The target is a DUF5071 domain-containing protein from Leotiomycetes.

Target sequence: MMSSQDRTLSPSQRTLLPKSKMDTEAVEHITHLDACTLEPLIPDLLGWIQDANWPIARPIVELLRKHTSIVVEPVRKILRDEAGEKDDGEWKHNCLTSLVAEMDREYKMLLRKELVRMAKLPTKEEKEWETADTAKEILEELGPFFANNPGILRSM

Starting minibinder sequence: MSSKEEYREAIALLDRGIEDPKISKDRKIAARRSRKYYLKWLAEGTDEDASEEEKEHSEATLAFLRSQ

All structures and binding effects described here were computed, not measured.

The first variant carried E53D, in binder helix 3, where the glutamate lay against target N53 and P55. Its predicted affinity for the target was maintained. The shorter aspartate only grazed target N53, suggesting that the glutamate's packing had contributed little. The starting design remained the reference, the best design so far and the basis for the next variant.

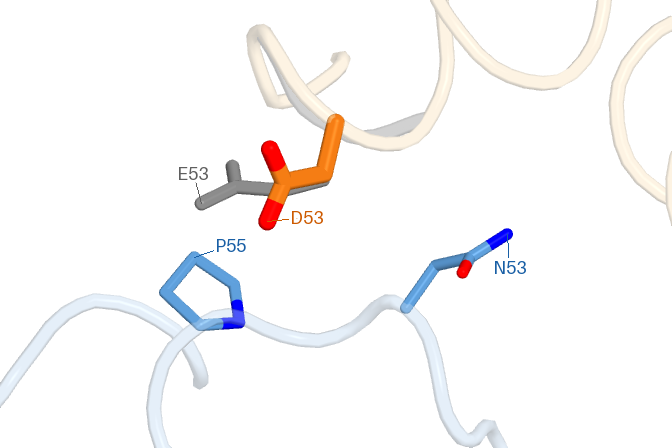
E53D near target N53 and P55, with the old side chain in gray, the new one in orange and target residues in blue. Throughout, dashed lines are the polar contacts of just the one model drawn; the text counts only contacts that most of the models share.

Y37F removed the hydroxyl from a helix 2 tyrosine that hydrogen-bonded to target D51 and N53 and rested against D51. With this substitution, binding was expected to be far poorer, and no reliable bound arrangement emerged. Phenylalanine keeps the ring but cannot make the hydroxyl's hydrogen bonds, so these were probably essential. Y37 was kept.

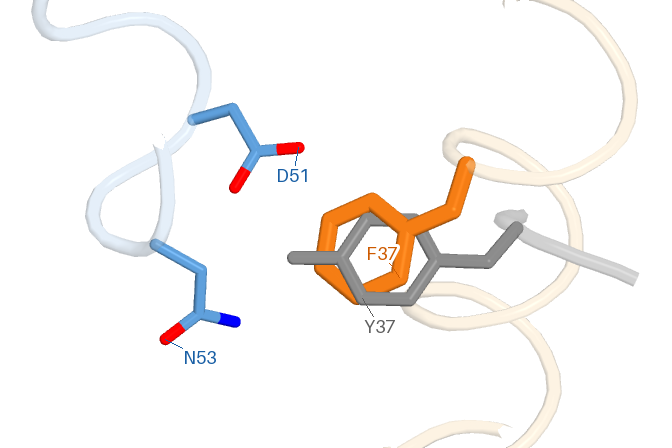
Y37F with target D51 and N53.

Also in helix 2, I29Y replaced an isoleucine nestled against target H93, W129 and E130. Introduced into this binder, it was a large setback for predicted binding, leaving the placement on the target uncertain. A site that suits a compact, branched hydrophobic side chain may have had no room for a long aromatic one. The isoleucine stayed.

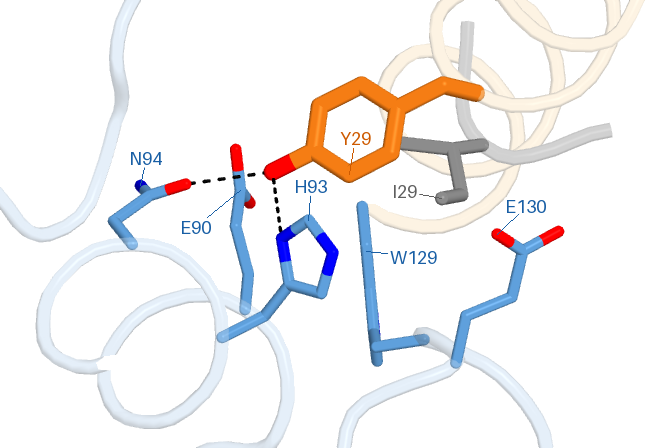
I29Y among target E90, H93, N94, W129 and E130.

R32K altered a helix 2 arginine that lay against target E128 and W129, forming both a salt bridge and a backbone hydrogen bond with E128. The variant's computed affinity was essentially unchanged. Lysine lost the salt bridge but preserved the packing and the hydrogen bond, so a long, positive hydrogen-bond donor appeared to be enough. The reference retained R32.

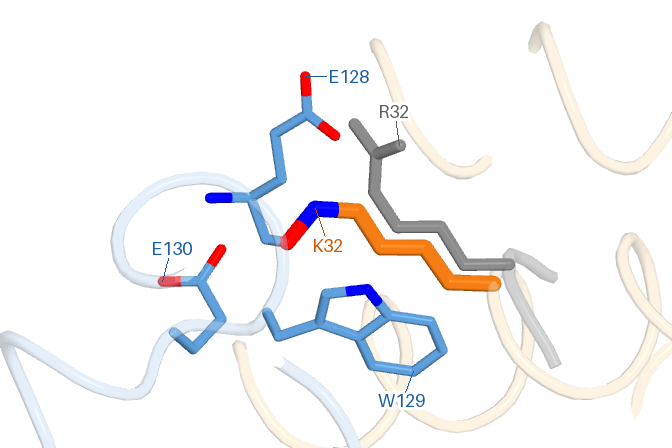
R32K beside target E128, W129 and E130.

K36M put methionine in place of a helix 2 lysine that formed salt bridges with target D51 and E90. Binding was predicted to be much poorer, and the complex could not be modelled with confidence. Methionine resembles lysine in shape but has no charge, and it presumably left these carboxylates without a partner. The substitution was dropped.

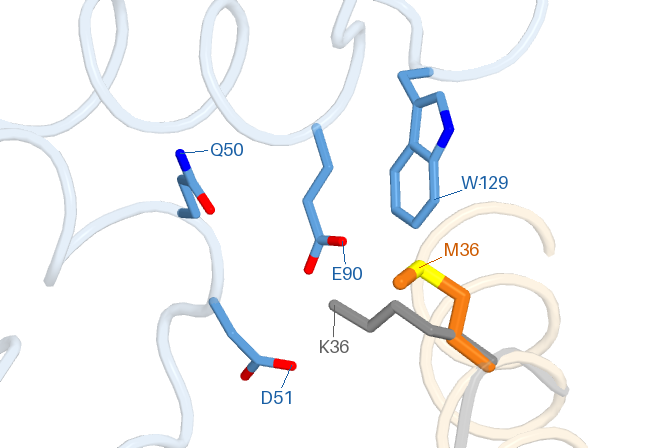
K36M, overlaid on the reference pose, with target Q50, D51, E90 and W129.

In the loop before helix 3, A50G removed a methyl group from a binder residue that just brushed target M22. This was a neutral change for predicted binding. Glycine made no persistent contact with the target, and the alanine's light touch seemed dispensable. The reference did not change.

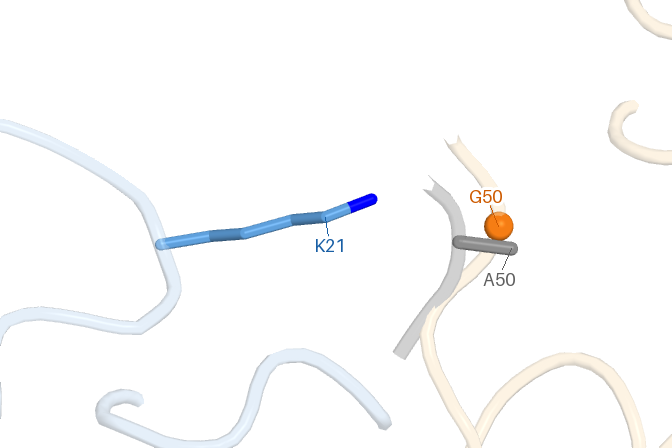
A50G near target K21.

K25Q changed a helix 2 lysine that leaned on target E130 and paired with the charge of D133. The variant's predicted affinity fell sharply, with no dependable binding geometry. Glutamine can hydrogen-bond but is shorter and neutral, which suggested that this acidic patch needed a positive charge within reach. It was not adopted.

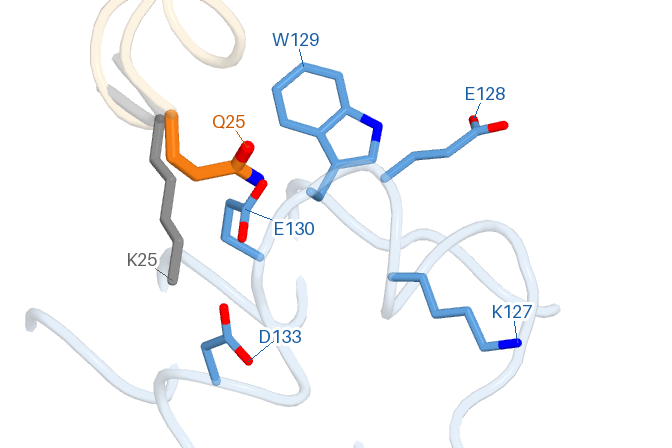
K25Q, overlaid on the reference pose, with target K127, E128, W129, E130 and D133.

K25R replaced the same lysine, again starting from its contacts with target E130 and D133. With arginine here, binding was expected to be better. The new side chain lay along E130 and D133 and made its salt bridge with E137. Arginine keeps the charge while offering greater reach and a broad guanidinium group, which probably fitted this spread of carboxylates more closely. The K25R variant became the reference.

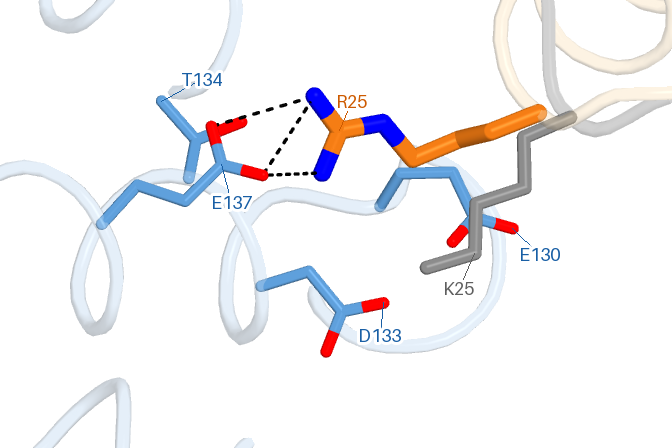
K25R with target E130, D133, T134 and E137.

K36Y exchanged the binder lysine bridging target D51 and E90 for tyrosine. In the new reference, this was a major setback for computed binding, and no trustworthy complex was obtained. Tyrosine's hydroxyl evidently did not stand in for the amino group. Bulk may have contributed, but the loss of positive charge was the simplest explanation shared with K36M. K36 was retained.

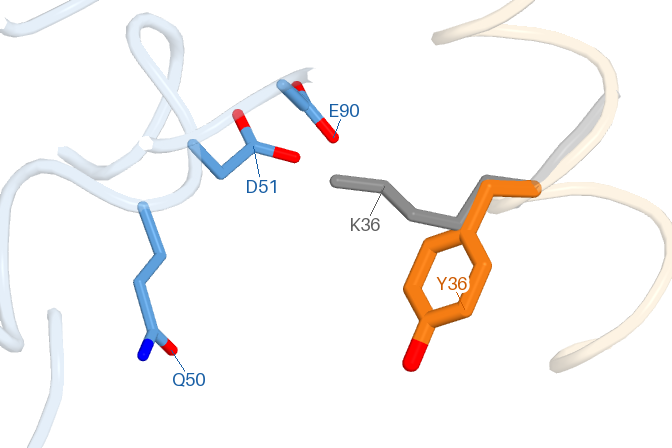
K36Y, overlaid on the reference pose, with target Q50, D51 and E90.

Y37W placed an indole where the binder's tyrosine hydrogen-bonded to target D51 and N53. Predicted affinity decreased greatly, and the binder's position became uncertain. Tryptophan can donate a hydrogen bond, but from a different place on a larger ring. Together with Y37F, this pointed to a need for the precisely positioned hydroxyl, and tyrosine stayed.

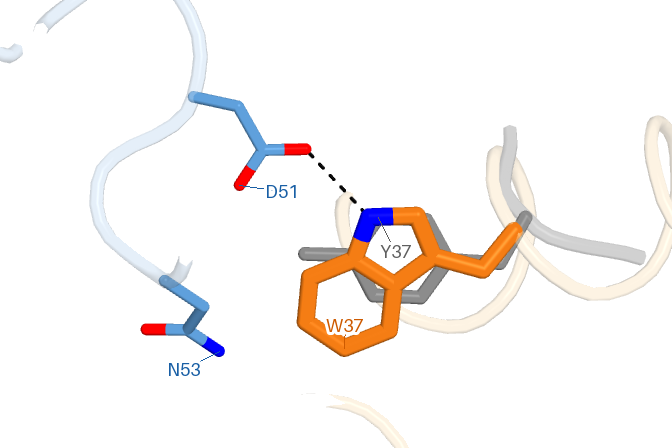
Y37W with target D51 and N53.

K28R changed a helix 2 lysine that had no lasting contact with the target. The calculations indicated that binding was likely to be better. R28 formed a salt bridge with target E130, while the one between binder R32 and target E128 disappeared in this model. Since the charge was unchanged, the gain probably came from arginine's reach and hydrogen-bonding geometry. The reference now carried K25R/K28R.

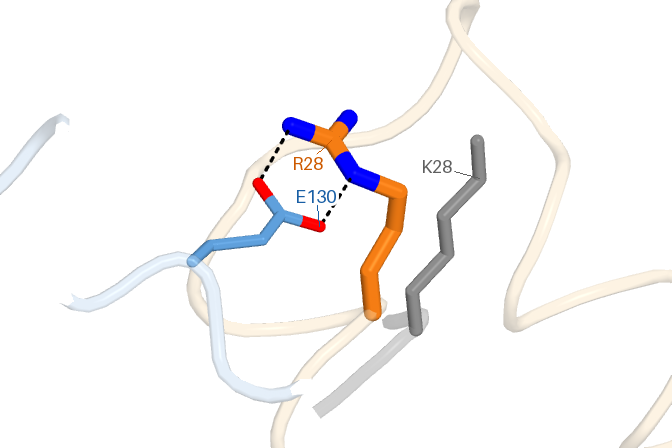
K28R beside target E130.

D20N neutralized a binder loop aspartate that did not regularly touch the target. The substitution was neutral for predicted binding. Asparagine made no lasting contact either, and the charge was probably too far from the interface to matter. It was not carried forward.

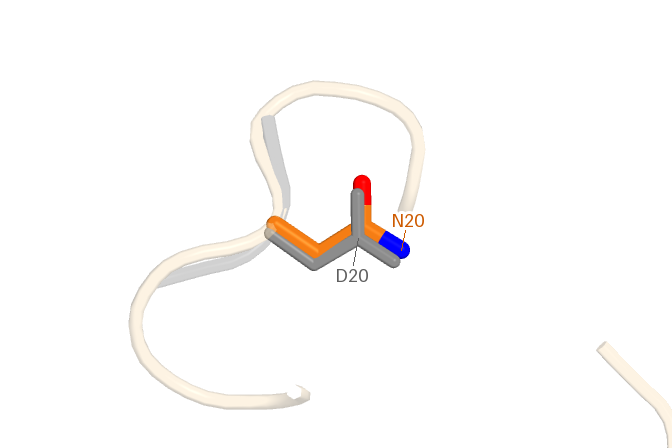
D20N, with no target residue near enough to be drawn.

E53P returned to the helix 3 glutamate, which in the current reference rested only on target P55. The variant's computed affinity increased. Proline fitted against both target N53 and P55, although binder E54 lost its hydrogen bond to target W54. Proline is often tolerated in the first turn of a helix, and here its ring may have supplied a rigid, nonpolar packing surface that neither glutamate nor aspartate offered. The reference became K25R/K28R/E53P.

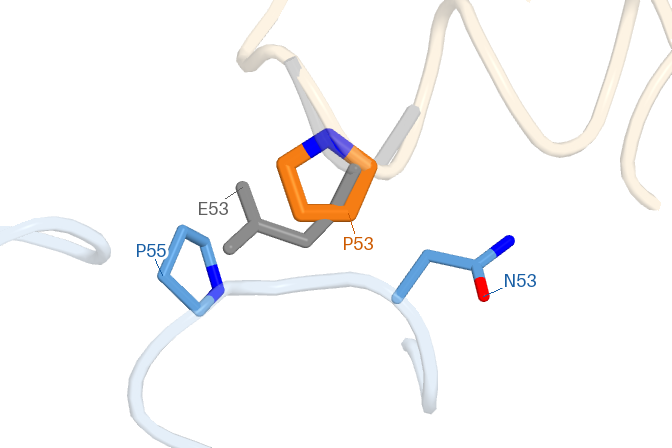
E53P with target N53 and P55.

E48S shortened and neutralized a binder loop glutamate with no consistent target partner. Binding was expected to be comparable. Serine also stayed clear of the target, and although binder I29 lost its packing against target E130, this had no evident cost. The reference kept E48.

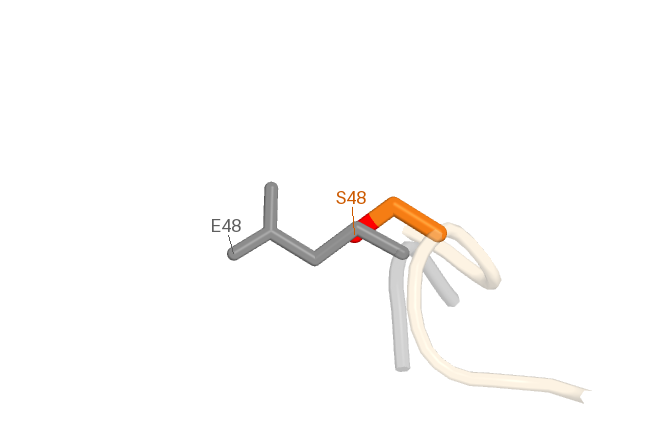
E48S, with no target residue near enough to be drawn.

R32E reversed the charge of the binder arginine that lay against target E128 and W129. In this reference, it held E128 through its backbone hydrogen bond and a restored salt bridge. The substitution was a severe setback for predicted binding, with no well-defined complex. Unlike lysine, glutamate could not donate the hydrogen bond, and it would be expected to repel E128. R32 stayed.

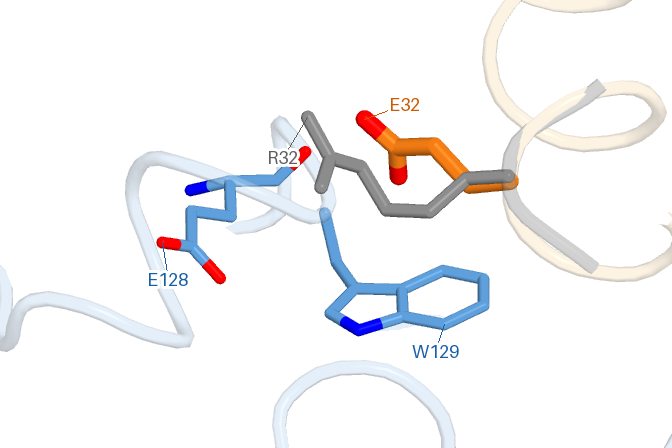
R32E, overlaid on the reference pose, with target E128 and W129.

A50P replaced the binder's loop alanine, which by now lightly touched target K21. The variant's predicted affinity decreased. Proline made no sustained target contact, and binder E48 gained a salt bridge with target K21. These contacts did not explain the decline. Because glycine had been tolerated, proline's restriction of the loop backbone was a plausible cause. The alanine was kept.

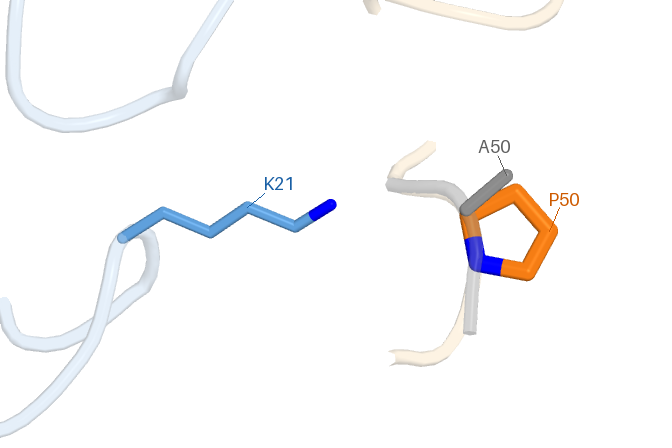
A50P near target K21.

The best design overall was K25R/K28R/E53P, which had a confidently modelled interface and was predicted to bind far better than the starting design.

Final sequence: MSSKEEYREAIALLDRGIEDPKISRDRRIAARRSRKYYLKWLAEGTDEDASEPEKEHSEATLAFLRSQ

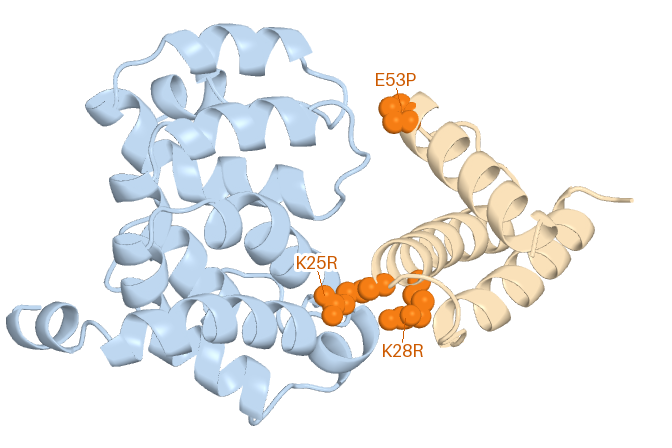
The final complex, with the target in pale blue, the binder in pale orange and the side chains that differ from the start as orange spheres.

The predictions favored a binder whose helix 2 presented positive side chains to the target's acidic surface. Arginine was preferred to lysine at binder positions 25 and 28, and in the final model both paired with target E130, with R25 also reaching E137. Position 32 accepted arginine or lysine against target E128 and W129, while position 36 favored lysine between D51 and E90. Among these charges, compact I29 against target H93, W129 and E130 and the Y37 hydroxyl at D51 and N53 were both preferred to the alternatives tried. At the start of helix 3, the models favored proline at position 53, against target N53 and P55.

Other binder residues contributed contacts but were never varied, so their requirements remained untested. R33 engaged target E90, N94 and W129, the D49 backbone and E54 met K21, S51 lay against M22 and P55, and H57 hydrogen-bonded to N53.

The predictions argued against removing the positive charge at binder position 25 or 36, reversing it at 32, placing a large aromatic at 29, exchanging Y37 for another aromatic, or putting proline at 50. Loop positions 20 and 48 tolerated the small polar replacements tried but offered no predicted gain.